# Designing a binder for the L73–Y104 face of a PIN domain protein

The target is a PIN domain-containing protein from *Candidatus* Lokiarchaeota archaeon. The chosen site mixes two kinds of surface. L73, F75, A100, Y104 and I107 offer a greasy patch, while N69, N74, D98, E103 and N108 surround it with polar and charged groups. A binder has to cover the first without leaving the second poorly matched.

Target sequence: MKLLIDTCTWLKLEMLNEDKLFDPLKIYDWMAIEITHQVLKELEYYNCKSIKEEKTKINPIENKRIYKNALGLNFDEADASILSFGRKSKSYIIVSEDGALLEYARINNFTALQLIDLFRIYFQKGLIESRKLYHLVKYLRKKKNITKRKRKEILEYREKSQLF

The binder is a 90-residue helical minibinder, and its helices 1 and 5 make most of the contacts.

Starting design: MDAFEPFINALKRLLRSILSNPEALEAFRRLDVDDPEEVMRFFEEYFGDSDDFDIVAYYYRRYFSSPRAVRVLRKLAREFRASLNALRRR

This is the structural model for those sequences.
């Protein structure tokens, strides 16, 4: 499974690490992590500490037609570069909180997830505990990174899994 | 810097926001993008509470007698429409 994580999600991972809720380095133990040159440039601008560059593959723009189309829809270069790698396959997953980026992915049938959906998958695989998922959901809702509907969805999944 | 840069940038962000709102996306499909007043009413209806709309509305009203503001609005709305159509054709 390869993750293509957008800039905003890297910054949220840093915030989670600073608040001692999740160590972003654990993602590298579980999954292959990739970015684009354009995302790296933004992470350098923000001085983001959650990325481990020596373990991260850095890619050029892949699908130039998708890249140009995304620019025409007013995505910035970093987001357009992420979309240029879009795939249907679960082996290559975009991670983003941006509603416009997620909708673009949906229209093209690209595999894309919000960060909390990634954590739900980790919980389903036994990589994080039910208590950890609960705390992550509550934190992200408190920061308004996820909707009340998304919180309800995840907590209902967690509760159902514990009953069985 | 170009006096229109804040208007252009906010307008680009407003247009992109259409993708985040399914009702706005459907309404935009039917919108006459060549009618600047129809476009401005559309932004007010769906994004009237946003900071980007406040910026766009401020500059549009202040420069409304200017053909440049109308040209920029039409150009960017047409370009977004074209890119949206290309996206939906596969």
């Amino acid at each position: 499974m390869k993750l293509l994580i957008d800039t905003c999600t890297w910054l949220k991972l840093e915030m989670l690490n600073e608040d001692k809720l999740f160590d972003p380095l654990k993602i590298y133990d579980w999954m292959a992590i990739e970015i684009t040159h354009q995302v790296l440039k933004e992470l350098e601008y923000y001085n983001c500490k959650s990325i481990k560059e020596e373990k991260t593959k850095i890619n050029p723009i892949e699908n130039k037609r998708i890249y140009k189309n995304a620019l025409g829809l007013n995505f910035d270069e970093a987001d357009a570069s992420i979309l240029s790698f879009g795939r249907k396959s679960k082996s290559y997953i975009i991670v983003s909180e941006d509603g416009a980026l997620l909708e673009y992915a949906r229209i093209n049938n690209f595999t894309a997830l919000q960060l909390i959906d990634l954590f739900r998958i980790y919980f389903q695989k036994g990589l994080i505990e039910s208590r950890k998922l609960y705390h992550l959901v509550k934190y992200l809702r408190k920061k308004k990174n996820i909707t009340k509907r998304k919180r309800k969805e995840i907590l209902e999944y967690r509760e159902k899994s514990q009953l069985f | 810097m170009d006096a229109f840069e804040p208007f252009i940038n906010a307008l680009k962000r407003l247009l992109r926001s259409i993708l985040s709102n399914p009702e706005a996306l459907e309404a935009f499909r039917r919108l006459d993008v060549d009618d600047p007043e129809e476009v401005m009413r559309f932004f007010e209806e769906y994004f009237g509470d946003s900071d980007d709309f406040d910026i766009v509305a401020y500059y549009y009203r202040r420069y409304f007698s200017s053909p440049r503001a109308v040209r920029v609005l039409r150009k960017l709305a047409r370009e977004f429409r074209a890119s949206l159509n290309a996206l939906r054709r596969r």

All structures here are modelled, and each effect comes from comparing computed interface scores; nothing was measured. Each candidate changes the reference, which is the best design so far.

## 1. A86→E and R90→Q

The first candidate makes two changes near the end of the binder, A86→E in helix 5 and R90→Q in the tail, and the pair is predicted to strengthen binding. A86 only grazes the target's N69, whereas E86 packs against it and forms a hydrogen bond. Q90 stays loosely placed near the target's R65, R87 and N108. A likely reason is that glutamate offers N69 a polar partner that alanine cannot. Both changes enter the reference.

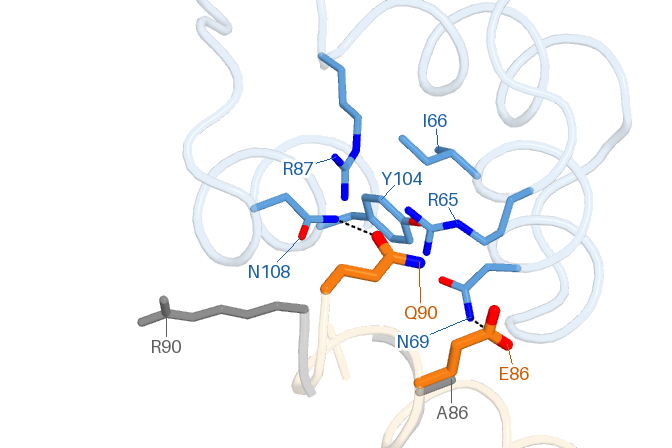
Close-up of A86→E and R90→Q near target residues R65, N69 and N108, with the old side chains gray, the new ones orange and the target's residues blue. These views use one predicted model apiece and draw its polar contacts as dashes; some don't hold up in repeat predictions, and the text doesn't count them.

## 2. R16→E, S20→A and Q90→L

With R16→E and S20→A in helix 1 and Q90→L in the tail, computed binding goes down sharply. In the reference, R16 packs on N74 and F75 and forms a salt bridge with the target's D98, while the S20 side chain hydrogen-bonds to the backbone of A100. The model gives no reliable placement for this candidate, so its new contacts can't be read. Placing a negative E16 near D98 probably causes repulsion. The reference stays.

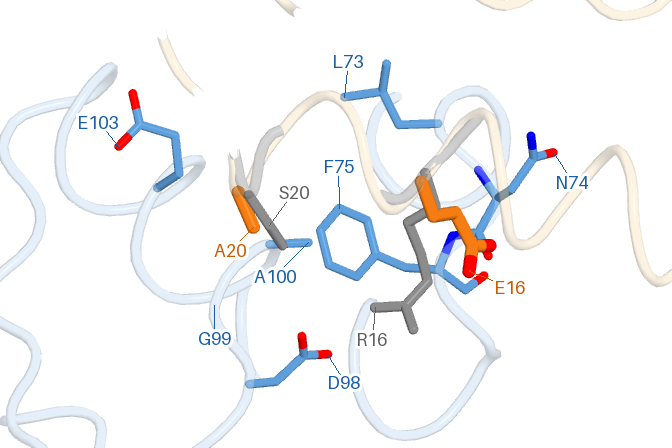
R16→E and S20→A laid onto the reference's pose, with target residues N74, F75, D98 and A100.

## 3. R16→K, S20→R and E79→R

This candidate combines R16→K and S20→R in helix 1 with E79→R in helix 5, and predicted binding is essentially unchanged. K16 keeps the salt bridge with D98 and the packing on N74 and F75. R20 gives up the hydrogen bond to A100 and packs on G99 instead, while the R79 side chain gains one to the backbone of L71. Lysine probably serves at 16 because it keeps the positive charge. The reference is kept.

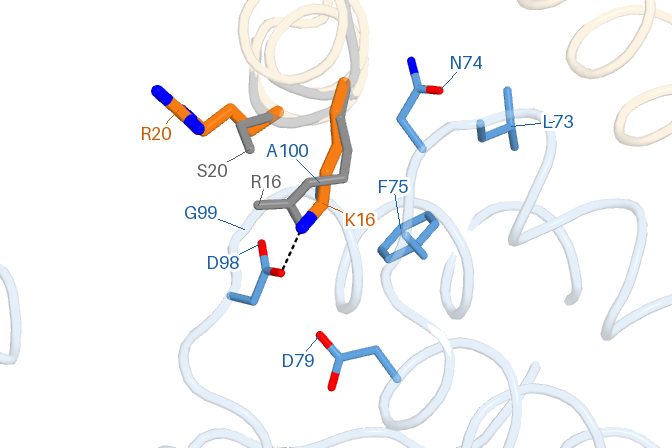
Close-up of R16→K and S20→R, with target residues N74, F75, D98, G99 and A100.

## 4. E79→M, S83→A and E86→Q

Three changes along helix 5, E79→M, S83→A and E86→Q, are together predicted to weaken binding. M79 touches G72 as lightly as E79 does. A83 keeps every listed contact, including the hydrogen bond to N69, which comes from the binder's backbone and not from the serine side chain. Q86, however, loses the hydrogen bond to N69 and only brushes it. That loss may contribute, though the three changes aren't separated. The reference stands.

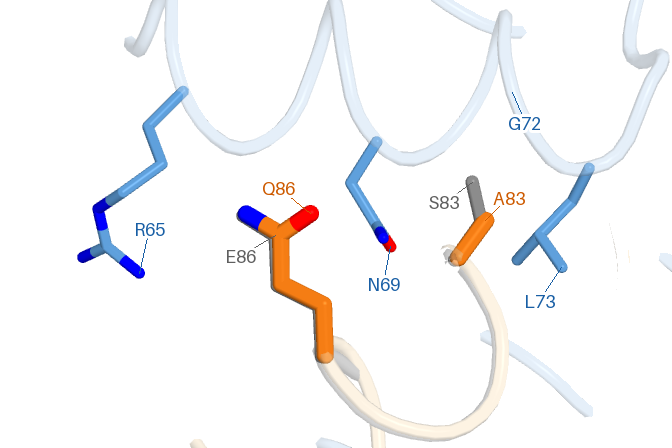
Close-up of S83→A and E86→Q, with target residues R65, N69, G72 and L73.

## 5. D2→S and E79→R

D2→S, near the start of the chain, is paired with E79→R in helix 5, and the modelled interface neither improves nor deteriorates appreciably. Residue 2 has no steady contact with the target before or after. R79 lies lightly against L71 and G72, this time without a hydrogen bond. With so little contact at either position, a small effect is unsurprising. Neither change is carried forward.

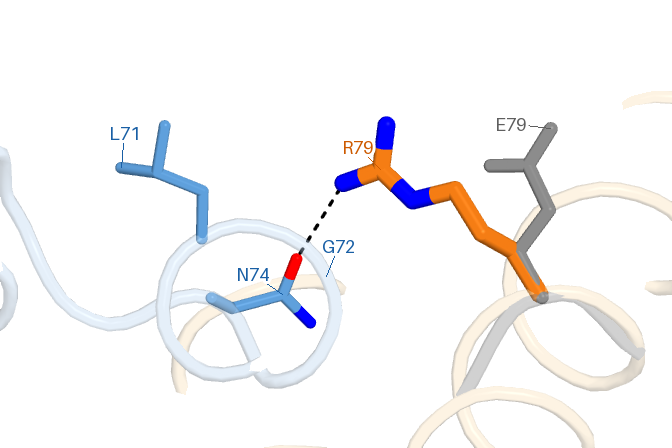
Close-up of E79→R, with target residues L71, G72 and N74.

## 6. K12→E, L25→I and Q90→N

K12→E in helix 1, L25→I in helix 2 and Q90→N in the tail together are predicted to diminish binding severely. K12 packs on N74 and hydrogen-bonds to it through its own backbone; L25 and Q90 make only light contacts. The candidate has no dependable modelled pose, so the contacts can't show which change matters. The reference is unchanged.

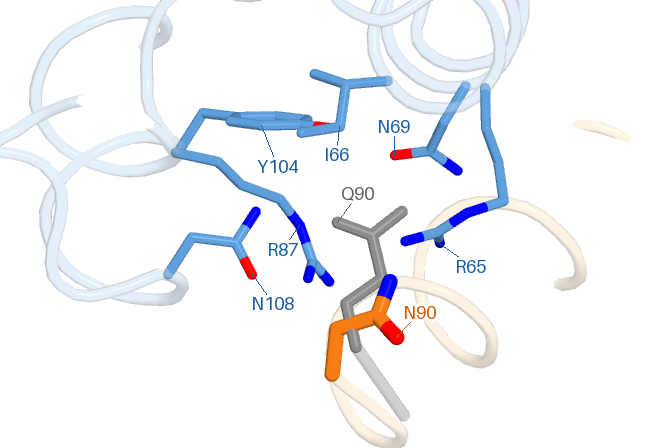
Q90→N laid onto the reference's pose, with target residues R65, R87, Y104 and N108.

## 7. L19→Y and S83→H

Here L19→Y in helix 1 joins S83→H in helix 5, and the modelled interface deteriorates badly. L19 packs on L73, F75, A100 and E103, while S83 packs on G72 and L73. Both new side chains are much bulkier, and they may not fit where the smaller ones pack. No trustworthy pose is available to test that idea. The reference stays in place.

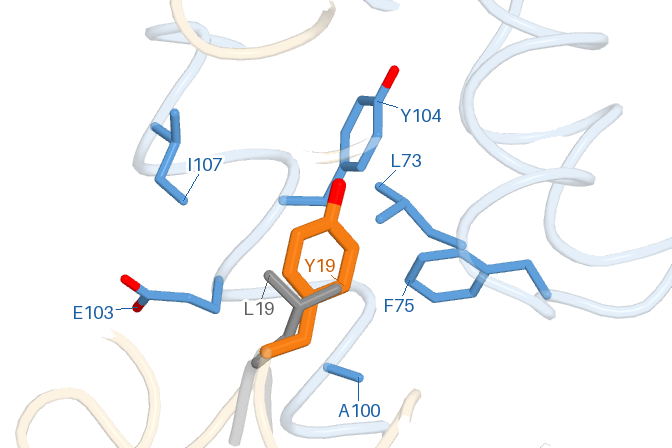
L19→Y laid onto the reference's pose, with target residues L73, F75, A100, E103, Y104 and I107.

## 8. K12→E, R16→F and Q90→S

For K12→E and R16→F in helix 1 with Q90→S in the tail, predicted binding is greatly reduced. F16 is greasy but uncharged, so it cannot replace R16's salt bridge with D98. This probably hurts, although K12→E also removes a positive charge and the model settles on no clear pose. The reference holds.

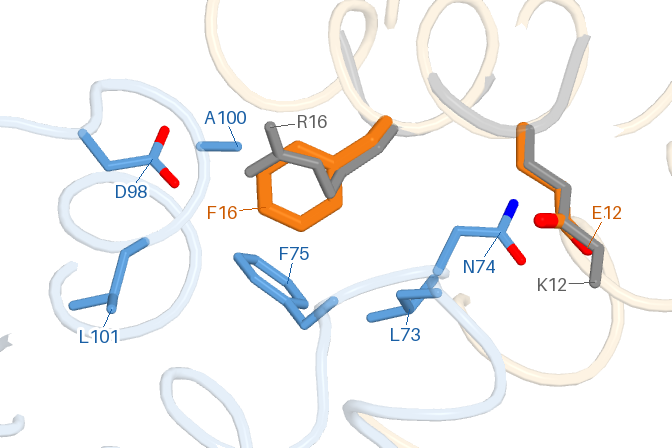
K12→E and R16→F laid onto the reference's pose, with target residues N74, F75, D98 and A100.

## 9. L25→I, F80→V and E86→D

L25→I in helix 2 is combined with F80→V and E86→D in helix 5, and computed binding falls a long way. I25 keeps its light touches on E103 and I107. V80 only grazes G72, L73 and N74, where F80 packs firmly on L73, and D86 loses the hydrogen bond to N69. Both D86 and V80 are smaller than what they replace, which plausibly explains the thinner contact. The reference remains.

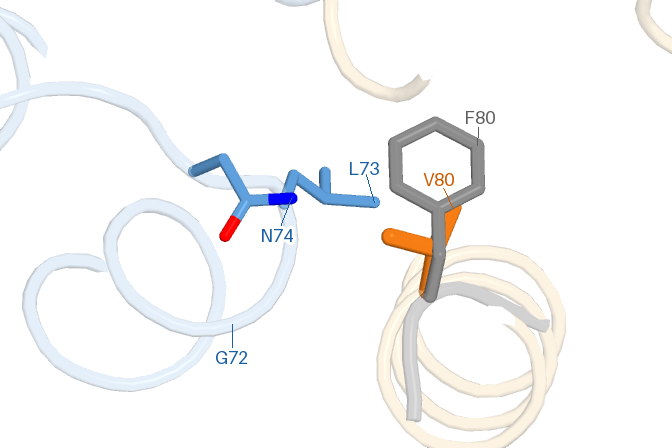
Close-up of F80→V, with target residues G72, L73 and N74.

## 10. F80→I and L84→E

Both changes, F80→I and L84→E, fall in helix 5, and together they are predicted to weaken binding drastically. F80 and L84 each pack on the target's L73. E84 would put a charge against that greasy side chain, a likely penalty, but the pose is too uncertain to show what happens. The reference is retained.

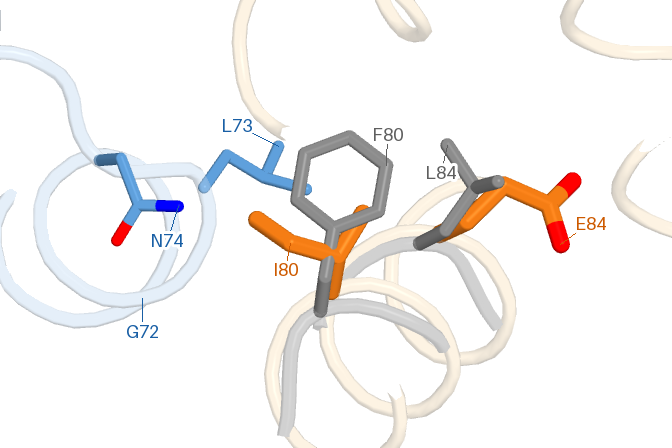
F80→I and L84→E laid onto the reference's pose, with target residues G72, L73 and N74.

## 11. L15→F, L19→V and F80→Y

With L15→F and L19→V in helix 1 and F80→Y in helix 5, the modelled interface is much poorer. F15 still only brushes N74, and Y80 still packs on L73. V19 keeps A100 and E103 but loses L73 and F75, perhaps because valine is shorter than leucine. New contacts elsewhere, including a salt bridge from R16 to the target's D79, don't make up for the decline. The reference stays.

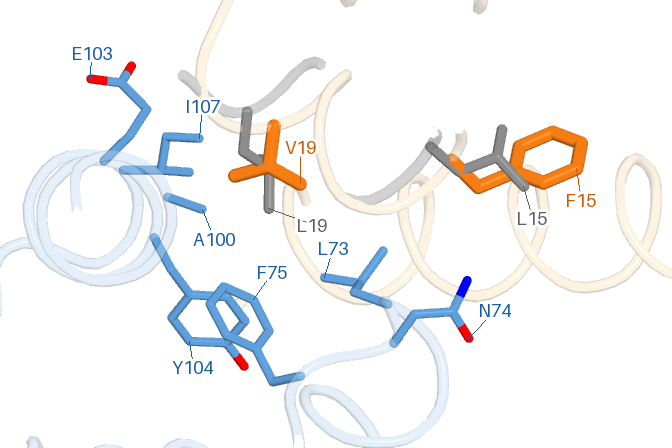
Close-up of L15→F and L19→V, with target residues L73, N74, F75, A100 and E103.

## 12. L19→I, P22→K and R88→L

The changes are L19→I in helix 1, P22→K in helix 2 and R88→L in helix 5, and predicted binding is improved. I19 keeps all four partners of L19: L73, F75, A100 and E103. K22 makes no steady contact, while L88 gains a light touch on I107, a greasy pairing that may help. The contacts don't show which change matters most. All three join the reference.

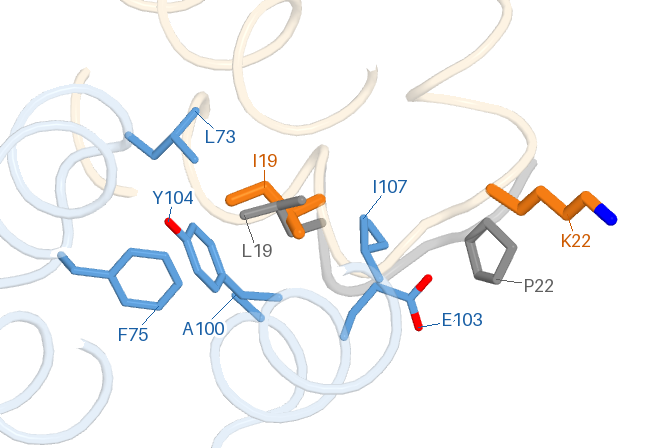
Close-up of L19→I and P22→K, with target residues L73, F75, A100, E103, Y104 and I107.

## 13. K12→H and F80→H

Histidine replaces two residues, K12→H in helix 1 and F80→H in helix 5, and computed binding drops heavily. Both histidines still pack and hydrogen-bond to N74 or, at 80, pack on L73 and hydrogen-bond to N74. Meanwhile I19 loses L73, F75 and E103 and shifts toward Y104 and I107. The more polar H80 may suit L73 less well than phenylalanine. The reference is kept.

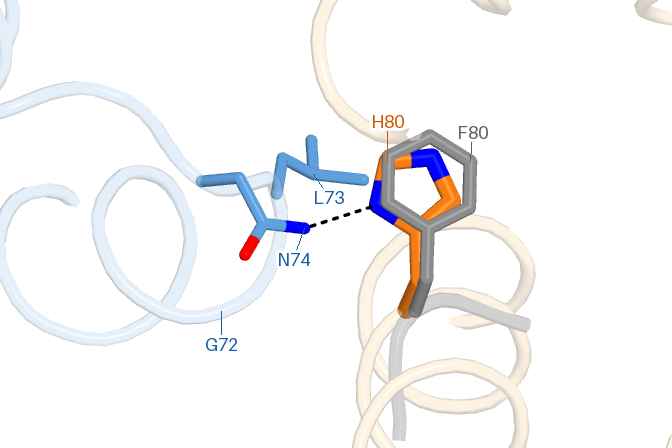
Close-up of F80→H, with target residues G72, L73 and N74.

## 14. K12→S, L15→T and R16→S

K12→S, L15→T and R16→S all lie in helix 1, and the set is predicted to cut binding severely. Serine at 16 is too short and uncharged to replace the arginine's salt bridge with D98, a probable part of the loss. The model offers no firm pose, and the changes can't be told apart. The reference stands.

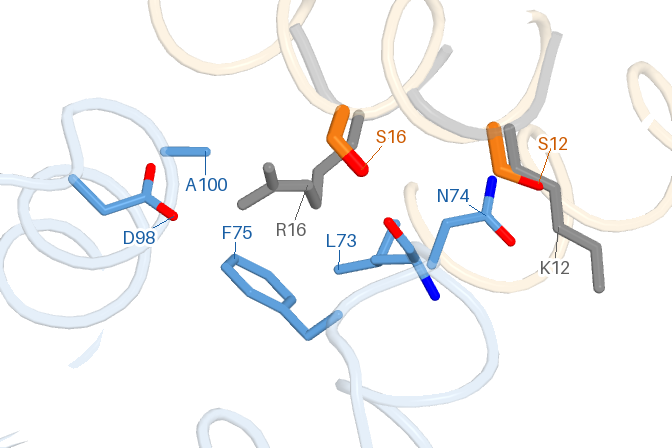
K12→S and R16→S laid onto the reference's pose, with target residues N74, F75, D98 and A100.

## 15. K12→I and L87→W

K12→I in helix 1 comes with L87→W in helix 5, and the modelled interface worsens greatly. I12 keeps the packing and backbone hydrogen bond to N74. W87 keeps L73, Y104 and I107 and even adds a hydrogen bond to N108, but E86 loses N69 and S20 loses G99. Tryptophan's bulk may disturb its neighbours. The reference is unchanged.

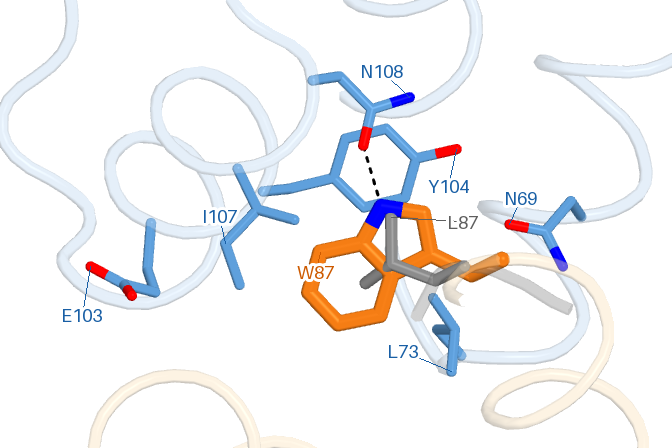
Close-up of L87→W, with target residues N69, L73, Y104, I107 and N108.

## 16. F80→Y and L88→V

In helix 5, F80→Y and L88→V together are predicted to reduce binding by a large margin. Y80 still packs on L73, V88 loses the light touch on I107, and I19 trades L73 and F75 for Y104. Tyrosine's added hydroxyl may be unwelcome beside L73, though the direct contacts don't settle it. The reference stays.

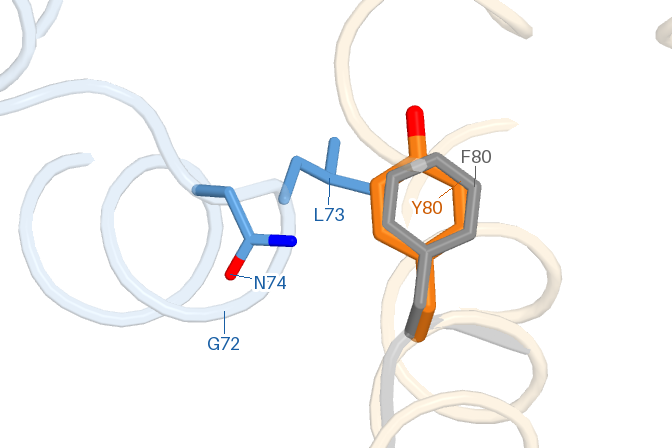
Close-up of F80→Y, with target residues G72, L73 and N74.

## 17. E79→K and L87→V

E79→K and L87→V, also in helix 5, leave computed binding lower, though not drastically so. K79 touches G72 as lightly as before. V87 holds Y104 but no longer packs on L73 or I107, as might be expected of a smaller side chain; L88 packs more firmly on I107 without making up the difference. Neither change is adopted.

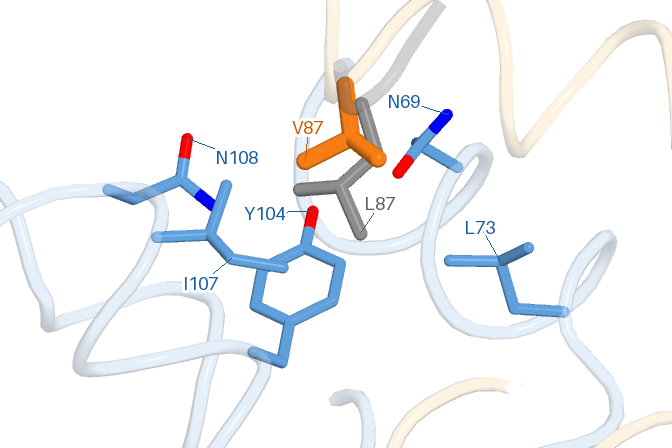
Close-up of L87→V, with target residues L73, Y104, I107 and N108.

## The best design

The best design is the reference set by candidate 12. It carries A86→E, R90→Q, L19→I, P22→K and R88→L, and is predicted to bind better than the starting design.

Final design: MDAFEPFINALKRLLRSIISNKEALEAFRRLDVDDPEEVMRFFEEYFGDSDDFDIVAYYYRRYFSSPRAVRVLRKLAREFRASLNELLRQ

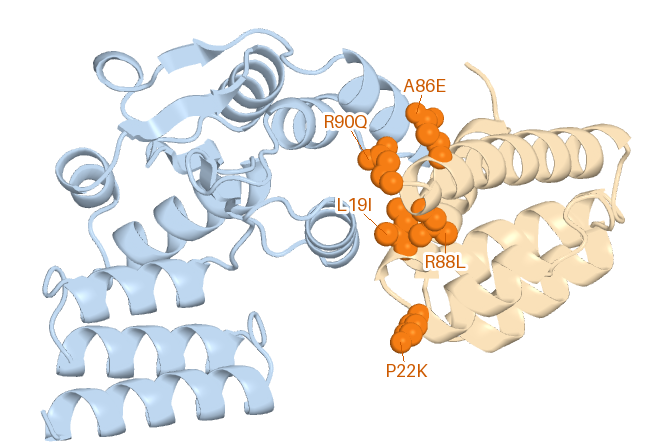
The whole final complex, with the target pale blue, the binder pale orange and the side chains that differ from the start shown as orange spheres.

## What this target wants from a binder

The predictions favor a greasy core. Position 19 needs a mid-sized aliphatic side chain: leucine and isoleucine hold L73, F75 and A100, while sets with valine or tyrosine fare badly. Phenylalanine suits position 80, since every set replacing it, even with tyrosine, loses heavily. Leucine looks best at 87, where both the larger tryptophan and the smaller valine come with losses, and a charge at 84 is best avoided.

Around that core, position 16 should stay positive to face D98: lysine is tolerated, but every set with glutamate, phenylalanine or serine does much worse. Lysine is the safest choice at 12, though its replacements were never tried alone. Glutamate at 86 pairs with N69, a bond that both glutamine and aspartate lose. Position 79 appears forgiving, at least toward arginine. Because every candidate combines changes, these are leanings to test one at a time, not settled rules.